Researcher: The target is a Bacillales protein containing a regulator of ribonuclease activity B domain.

Target sequence: MNLFSRKFPNDEDGQVLKMLYKQGVDFKELQNVDFFVAVPDKNSGESLLITLKNKDFNCELVQDDETKEWTCYCFVRMLLNHQDIIDVQKQLDELSKPYGGYSDGWGVMVD

Starting nanobody, numbered sequentially: QVQLVESGGGMVQPGGSLRLSCAASGFIFSLHWMSWVRRAPGKGPEWVSTISHNSRFRSYADSVKGRFTISRDNAKNTLYLQMNSLKPEDTALYYCATTNGASKDNFGHWGQGTQVTVSS

Co-folded model of the target and the binder:
């Protein structure tokens, strides 16, 4: 593929990936990706953590000190592939619904 | 080259306010979790606050909760710390740092720090 012709989808996830690619991030290497799952309260988050651990996700439950909102965040070493990022978000969204939760974004950490 | 440059420190009386800034360059700021860490005279580093890349997660040390507010402007590659109701024990050199997720003790790159002195 010609580097100048590589295309990314026009959604928010695709635009972030496009910026990373243009800045020279190595899409052939595993990256540290973190995914956020919002939950309505501590008890729901704790129940979700058990479900996520059983699916081999490495997650922890945190509370935002400003809003008091609860989030499970999950760390995944993965390639920066648009469809794979969407698929993880969909899986987390589906797993969280029984607890009133939903997938709420993702980030990349440089280590 | 990664650079983090803190500013906004100074001398202030107890009960006063300061706003610290940290200008970031040499990396994609909007994808990093960021922290403020302080070092009081004769003490080791103390974690103060952390903010996620998208500002959806913010956390504070118990000693500063309700008085300090972390924020960021990803369009300007800048991290902020609004410090209100300052106390003499807040006197320290304040650093911004990249951080590994919600960790309170695993920091990557650091700036040079900006001095905050709270005294009557």
């Amino acid at each position: 593929m010609n580097l100048f012709s590589r295309k990314f989808p026009n959604d928010e996830d695709g635009q972030v990936l496009k910026m990373l690619y243009k800045q020279g991030v190595d899409f052939k290497e595993l990256q540290n990706v973190d995914f956020f799952v919002a939950v309505p309260d501590k008890n729901s988050g704790e129940s979700l953590l058990i479900t996520l651990k059983n699916k081999d996700f490495n997650c922890e439950l945190v509370q935002d000190d400003e809003t008091k909102e609860w989030t499970c965040y999950c760390f995944v070493r993965m390639l920066l592939n648009h469809q794979d990022i969407i698929d993880v978000q969909k899986q987390l969204d589906e797993l969280s619904k029984p607890y009133g939760g939903y997938s709420d974004g993702w980030g990349v950490m440089v280590d | 080259q990664v650079q983090l440059v803190e500013s906004g420190g100074g001398m202030v009386q107890p009960g006063g306010s300061l706003r610290l800034s940290c200008a970031a360059s040499g990396f994609i700021f909007s994808l990093h979790w960021m922290s403020w860490v302080r070092r009081a005279p004769g003490k080791g580093p103390e974690w103060v606050s952390t903010i996620s890349h998208n500002s959806r997660f913010r956390s504070y040390a118990d000693s500063v909760k309700g008085r300090f507010t972390i924020s960021r402007d990803n369009a300007k590659n800048t991290l902020y710390l609004q410090m209100n109701s300052l106390k003499p024990e807040d006197t320290a050199l304040y650093y911004c740092a990249t951080t590994n997720g919600a960790s309170k003790d695993n920091f990557g790159h650091w700036g040079q720090g900006t001095q905050v002195t709270v005294s009557s």

Modeller: All structures and outcomes here are computed rather than measured, with each effect judged by comparing predicted interfaces.

Researcher: The binder's Ile28, in CDR1, rests against the target's helical residues Leu20 and Gln23. How does Ile28Arg compare with the starting sequence?

Modeller: It probably underperforms by a wide margin, so Ile28 stays. No reliable binding arrangement emerges, which leaves the new contacts unknown. A long, charged side chain presumably suits the nonpolar surface of the target's Leu20 poorly.

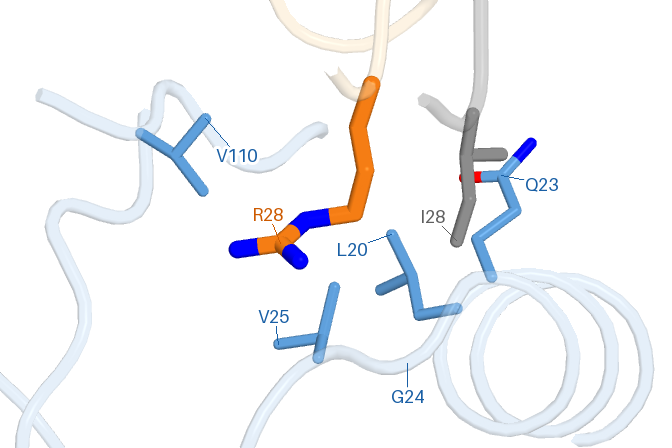
Ile28Arg beside target Leu20 and Gln23, with the old side chain gray, the new one orange and target residues blue. The close-ups each come from a single predicted structure, whose polar contacts are dashed; only those that persist from model to model count as bonds in the text.

Researcher: Nearby in CDR1, the binder's Leu31 also touches target Leu20. Is binding impaired by Leu31Arg?

Modeller: Yes, the predicted impairment is severe, and Leu31 is kept. This binder cannot be placed with confidence either. The likely cost is pulling a charged group away from water to replace a hydrophobic contact.

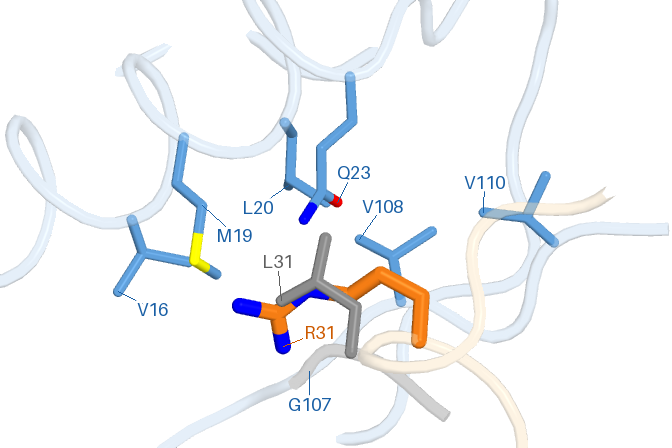
Leu31Arg with target residues including Leu20, Val108 and Val110.

Researcher: Ser59, in the binder's CDR2, only grazes target Asp65. How would binding shift with Ser59Asn?

Modeller: It would probably not shift, and the parent sequence stands. Asparagine makes equally marginal contact with that aspartate, suggesting that neither small polar side chain contributes much.

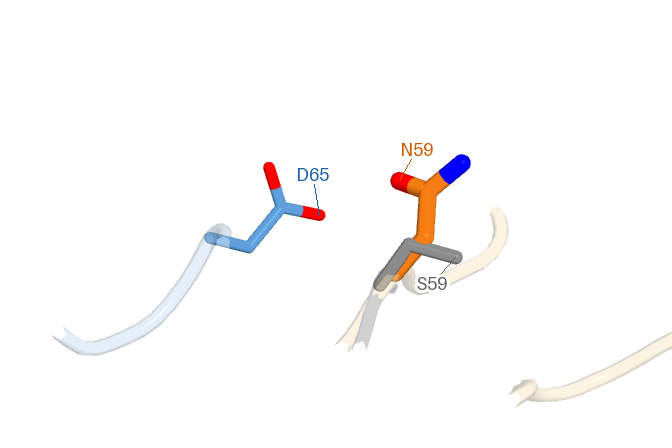
Ser59Asn next to target Asp65.

Researcher: The binder's Phe57, also in CDR2, lies against Val62 and Gln63 on a target strand. Is the Phe57Lys design a stronger or weaker binder than the parent sequence?

Modeller: Much weaker in the prediction, with no dependable model of the complex, so it is set aside. The target's valine probably needs a nonpolar partner, and a flexible chain ending in a charge is a poor substitute.

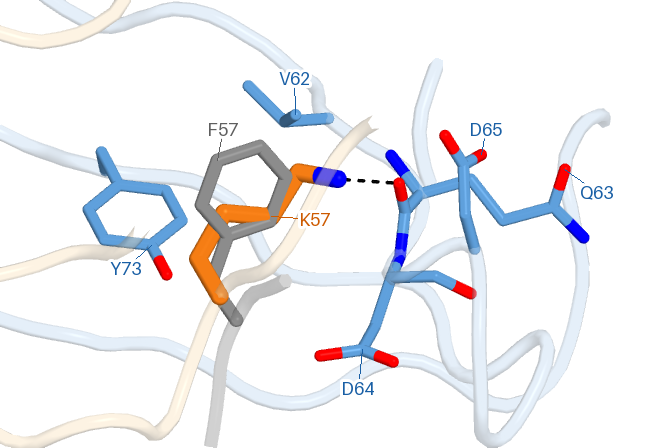
Phe57Lys near target Val62, Gln63 and Tyr73.

Researcher: Phe57Ile replaces the same ring over target Val62 and Gln63. Is that a gain, a loss or neutral for binding?

Modeller: A predicted gain, and Phe57Ile enters the parent sequence. Isoleucine keeps the contact with target Val62, gives up Gln63, and reaches Phe36 and Thr71. A compact, branched hydrophobic group seems to fit this patch better than a broad ring.

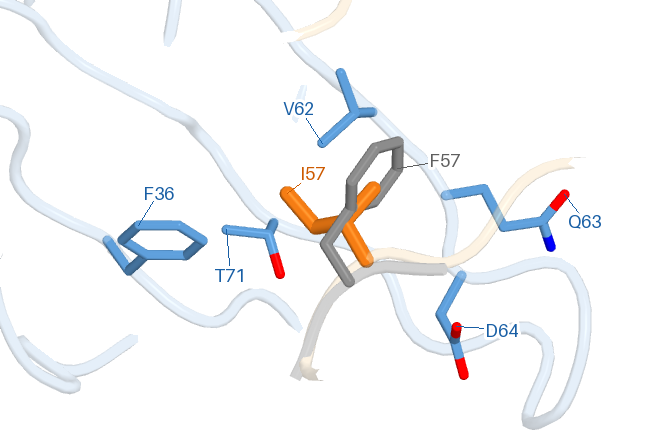
Phe57Ile among target Phe36, Val62 and Thr71.

Researcher: The binder's Trp33, in CDR1, touches target Phe36 and Tyr73 and hydrogen-bonds to the latter. In CDR2, His53 meets target Phe36, while Ile57 meets Phe36, Val62 and Thr71. Evaluate Trp33Tyr/His53Leu/Ile57Trp against the parent sequence.

Modeller: It probably falls far short, and none of these mutations is kept. The binder's placement is uncertain. Tryptophan may crowd the patch that suits isoleucine, but all three mutations alter contacts with target Phe36, so their effects cannot be separated.

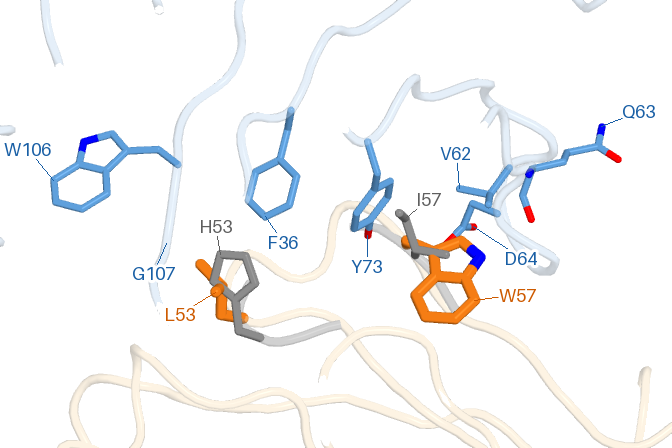
Ile57Trp and His53Leu with target residues including Phe36, Val62 and Tyr73.

Researcher: Does Trp33Tyr alone impair binding, given the tryptophan's contacts with target Phe36 and Tyr73?

Modeller: Yes, predicted binding is weaker, so the parent sequence is unchanged. The new tyrosine touches target Phe36 and Met109 but loses both the packing and the hydrogen bond with Tyr73. The binder's Ala102 picks up a contact with that target ring, apparently too little to replace the packing from position 33.

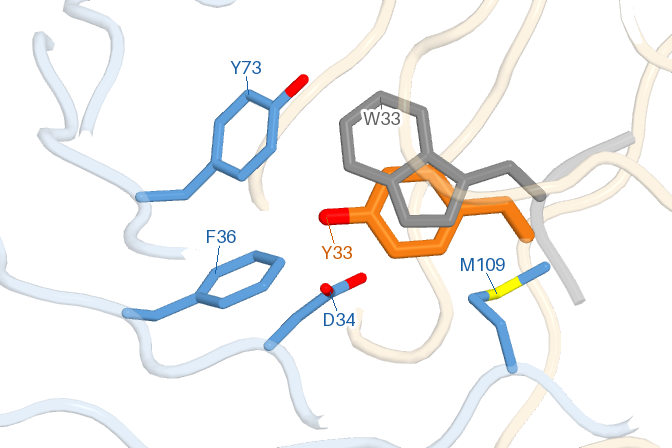
Trp33Tyr beside target Phe36, Tyr73 and Met109.

Researcher: Arg58, in the binder's CDR2, forms a salt bridge with target Asp64 and lies against Asp64 and Glu66. Its backbone hydrogen-bonds to target Asp64 and Asp65. What would Arg58Leu do to binding?

Modeller: It would likely weaken it sharply, so Arg58 remains. The prediction settles on no trustworthy complex. Leucine offers neither a positive charge nor side-chain hydrogen bonds, probably a serious mismatch with three consecutive acidic residues.

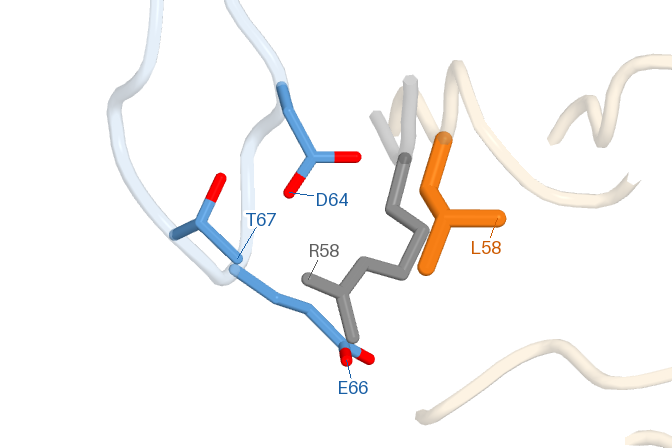
Arg58Leu facing target Asp64, Glu66 and Thr67.

Researcher: The binder's CDR2 residues Ser52, Asn54 and Ile57 all contact target Phe36, with Ile57 also reaching Val62 and Thr71. Is Ser52Arg/Asn54Thr/Ile57Gln stronger or weaker than the parent sequence?

Modeller: It is expected to be far weaker and is dropped. Its contacts cannot be assigned reliably. Arginine may be too large for the serine's space, and glutamine makes a hydrophobic contact more polar, but no single mutation can be blamed.

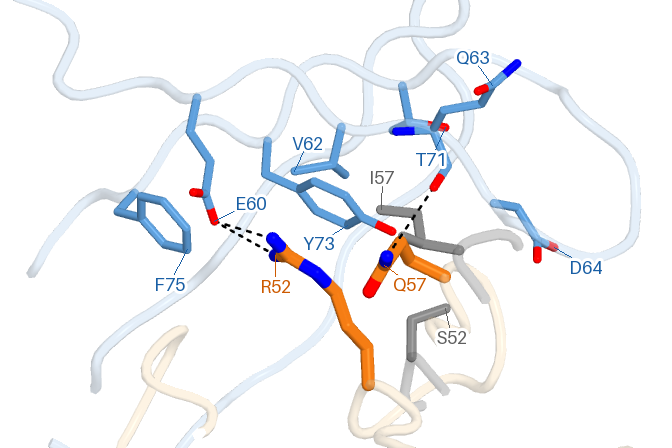
Ile57Gln and Ser52Arg with target residues including Val62, Thr71 and Tyr73.

Researcher: The binder's His32, in CDR1, touches target Val110 and hydrogen-bonds to its backbone. Binder Ile57 covers the target's Phe36 and Val62 patch, and Arg58 pairs with target Asp64. Label His32Phe/Ile57Arg/Arg58Asn as gain, loss or neutral.

Modeller: A large predicted loss, leaving the parent sequence as it is. No convincing bound arrangement appears. Adding charge at the hydrophobic patch and removing it beside the acidic stretch could both hurt, as the single mutations suggest. The effect of His32Phe cannot be read from this combination.

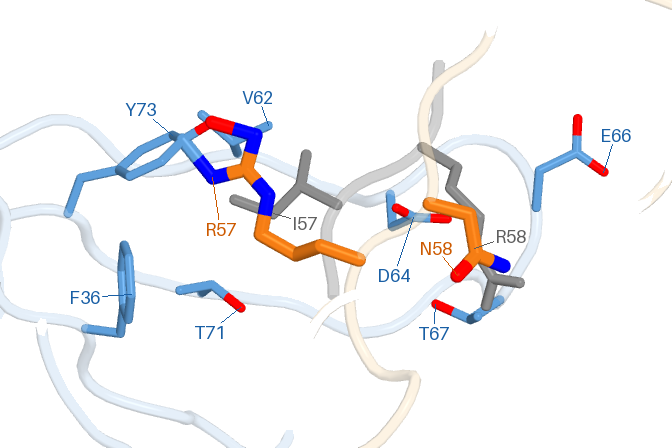
Ile57Arg and Arg58Asn near target Phe36, Val62, Asp64 and Glu66.

Researcher: Gly101, in the binder's CDR3, has only glancing contact with target Tyr73 and Met109. How does Gly101Tyr fare against the parent sequence?

Modeller: It probably outperforms it, and Gly101Tyr is carried forward. The tyrosine nestles against target Glu60, Tyr73, Phe75 and Met109 and hydrogen-bonds to Glu60. The binder's Trp33 also gains contact with target Met109. The ring likely fills space that glycine leaves empty, while its hydroxyl suits the acidic edge of this aromatic patch.

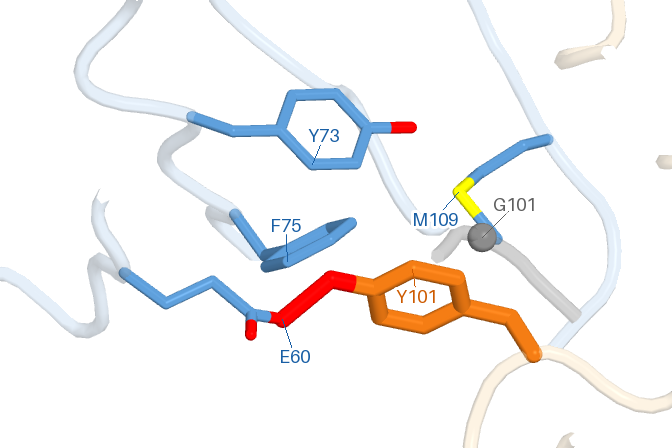
Gly101Tyr among target Glu60, Tyr73, Phe75 and Met109.

Researcher: Now binder His32 touches target Val110, and binder Trp33 meets target Tyr73 and Met109, hydrogen-bonding to Tyr73. Binder Ile57 contacts target Phe36, Val62 and Tyr73. Is binding impaired by His32Phe/Trp33Phe/Ile57Leu?

Modeller: Not at all; it is predicted to improve, and all three mutations join the parent sequence. Each new side chain keeps the same target neighbours, although the hydrogen bond from position 33 disappears. A better nonpolar fit is plausible, but the contacts do not explain the gain or show which mutation supplies it.

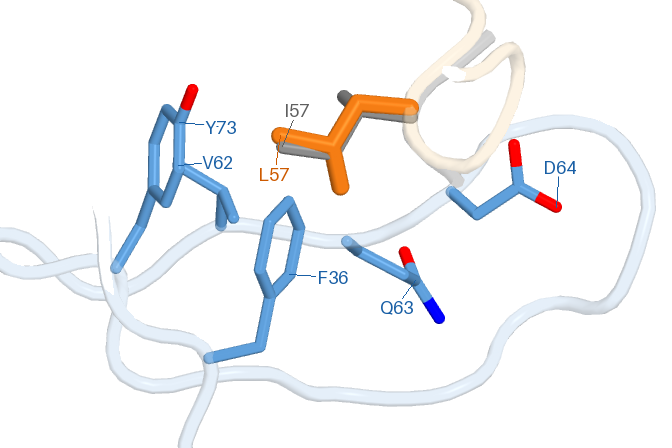
Ile57Leu beside target Phe36, Val62 and Tyr73.

Researcher: Binder Ile28 now rests on target Gln23, and binder Asn54 on target Phe36, while Arg58 holds the target's acidic stretch from Asp64 to Glu66. How would binding shift with Ile28Tyr/Asn54Ile/Arg58Lys?

Modeller: It would likely weaken greatly, so the design is not retained. The bound position is too uncertain to describe. Lysine preserves the charge but lacks arginine's flat, multiply hydrogen-bonding tip. That may matter, though the bulkier residue at 28 or the less polar one at 54 could equally be responsible.

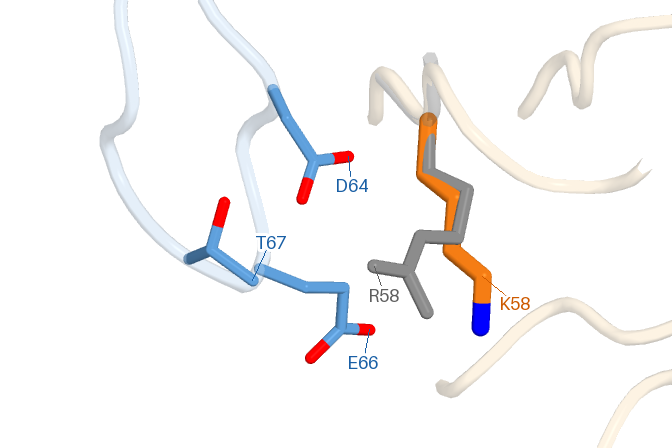
Arg58Lys near target Asp64, Glu66 and Thr67, with the variant laid onto the parent's pose.

Researcher: The binder's Arg56, in CDR2, lies against target Phe36 and Asp104, forming a salt bridge with the aspartate and a hydrogen bond to its backbone. Does Arg56Tyr make a stronger or weaker binder?

Modeller: A much weaker one by prediction, so Arg56 stays. Tyrosine still touches both target residues but makes neither polar interaction. This suggests that packing alone is insufficient here, and that arginine's charge and hydrogen bonding provide much of its value.

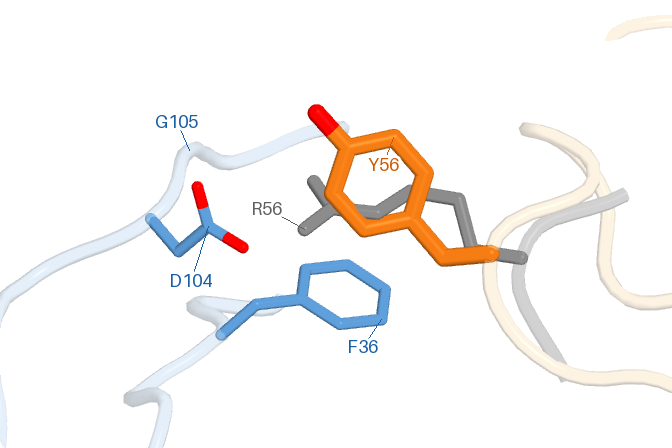
Arg56Tyr with target Phe36, Asp104 and Gly105.

Researcher: Binder Arg58 still has its salt bridge to target Asp64, backbone bonds to Asp64 and Asp65, and contact with Glu66. Would you call Arg58Thr a gain, a loss or neutral?

Modeller: A large computed loss, and the arginine is kept. Threonine hydrogen-bonds to target Asp64 through both backbone and side chain, but the salt bridge, the Asp65 backbone bond and the Glu66 contact vanish. A short, neutral residue apparently cannot replace arginine's reach and charge.

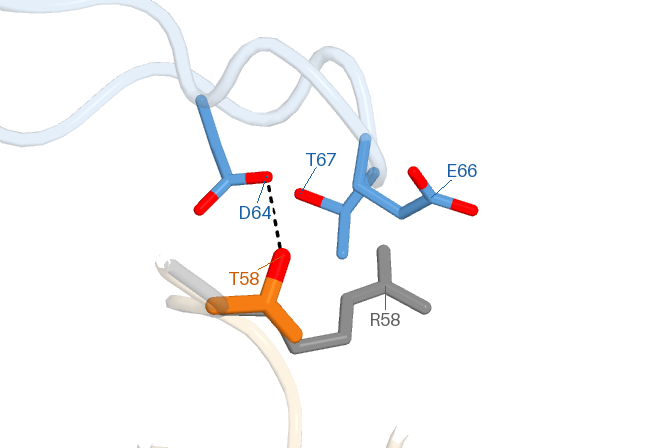
Arg58Thr near target Asp64, Glu66 and Thr67, with the parent binder laid onto the new pose.

Researcher: The binder's Phe33 sits against target Tyr73 and Met109. Evaluate Phe33Trp relative to the parent sequence.

Modeller: It probably underperforms, so Phe33 remains. Tryptophan touches the same two target residues, so the contacts offer no clear reason. This reversal does isolate position 33: with Phe32, Leu57 and Tyr101 in the binder, the predictions prefer phenylalanine, perhaps because it fits the available space more easily.

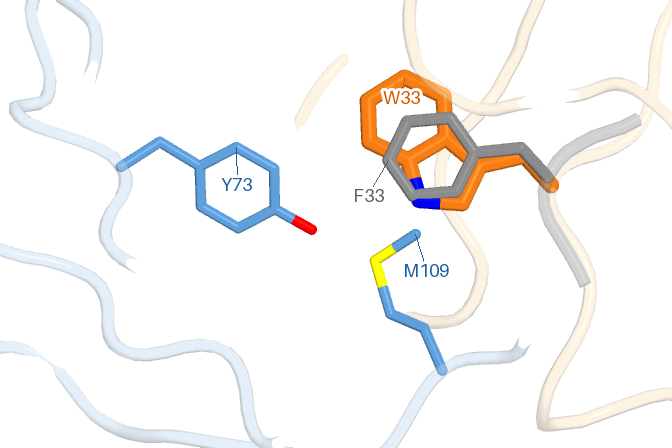
Phe33Trp beside target Tyr73 and Met109.

Researcher: Binder Ser59 still scarcely reaches target Asp65. Does Ser59Lys impair binding?

Modeller: No, predicted binding is preserved, but without a clear gain the parent sequence keeps serine. Lysine lies against target Asp65, forms a salt bridge with it and hydrogen-bonds to the backbone of Gln63. Meanwhile, binder Leu57 loses contact with target Phe36 and Tyr73. The added polar interactions may be offset by that lost packing.

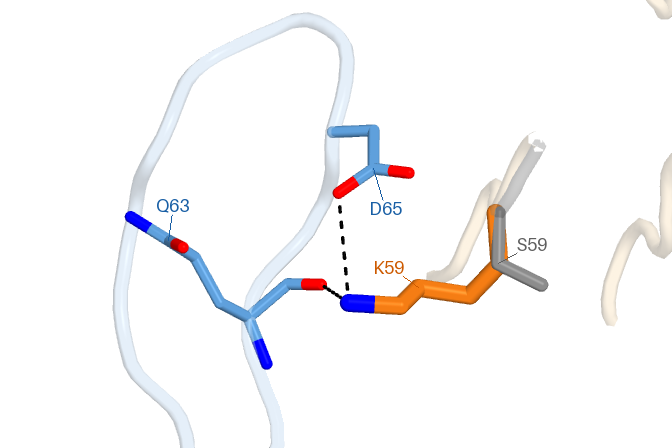
Ser59Lys with target Gln63 and Asp65.

Researcher: Binder Phe33 contacts target Tyr73 and Met109, Arg58 engages the target's acidic stretch, and Ser59 skims target Asp65. How would binding respond to Phe33Trp/Arg58Asn/Ser59Arg?

Modeller: It would likely weaken substantially, and the parent sequence stands. The binder adopts a different pose, with Trp33 against target Phe36. Its Asn58 makes a backbone hydrogen bond to target Asp64 and a side-chain bond to Glu66, while its Arg59 bonds to target Tyr73. An arginine one position along does not restore the salt bridge in this model, although the combined mutations and altered pose obscure the cause of the loss.

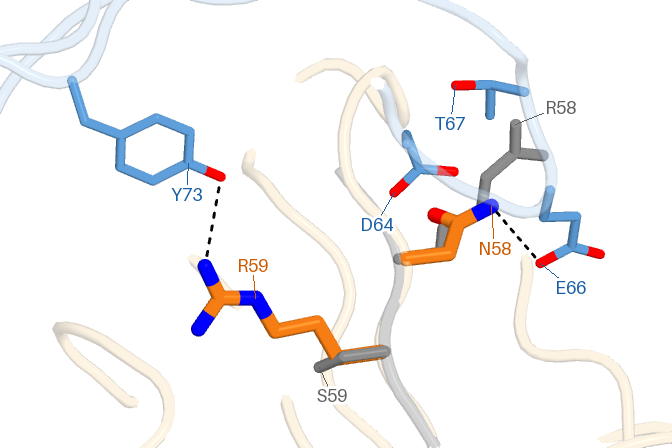
Arg58Asn and Ser59Arg near target Asp64, Glu66 and Tyr73, with the parent binder laid onto the new pose.

Researcher: Which design is best overall?

Modeller: The one carrying His32Phe/Trp33Phe/Phe57Leu/Gly101Tyr relative to the start. It is predicted to bind far better than the starting nanobody, and its interface is modelled with confidence.

Final sequence: QVQLVESGGGMVQPGGSLRLSCAASGFIFSLFFMSWVRRAPGKGPEWVSTISHNSRLRSYADSVKGRFTISRDNAKNTLYLQMNSLKPEDTALYYCATTNYASKDNFGHWGQGTQVTVSS

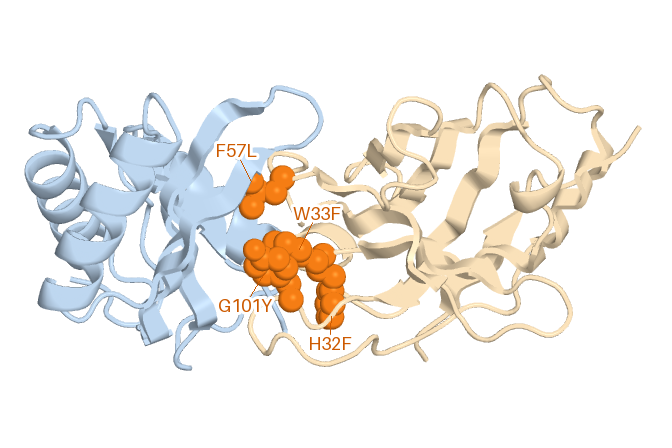
The whole final complex, with the target pale blue, the binder pale orange and side chains that differ from the start as orange spheres.

Researcher: What does this target want from a binder?

Modeller: The predictions favor well-fitted hydrophobic groups over the target's strands, together with arginines at its acidic sites. Binder position 57 suits leucine or isoleucine against target Phe36 and Val62. Position 33 suits phenylalanine against target Tyr73 and Met109, and position 101 suits tyrosine, which reaches target Tyr73 and Phe75 while hydrogen-bonding to Glu60.

Binder Arg56 and Arg58 pair with target Asp104 and Asp64 respectively, and every design replacing either is predicted to be far weaker. In CDR1, the favored design keeps Ile28 against target Gln23 and Leu31 against target Val25, Val108 and Val110. Its Phe32 also meets Val110, though its separate benefit is unknown.

The predictions argue against positive charge at binder positions 28, 31 and 57, and against tyrosine or tryptophan at 33. Position 59 tolerates asparagine or lysine without benefit, so even a new salt bridge needs weighing against the packing lost around it.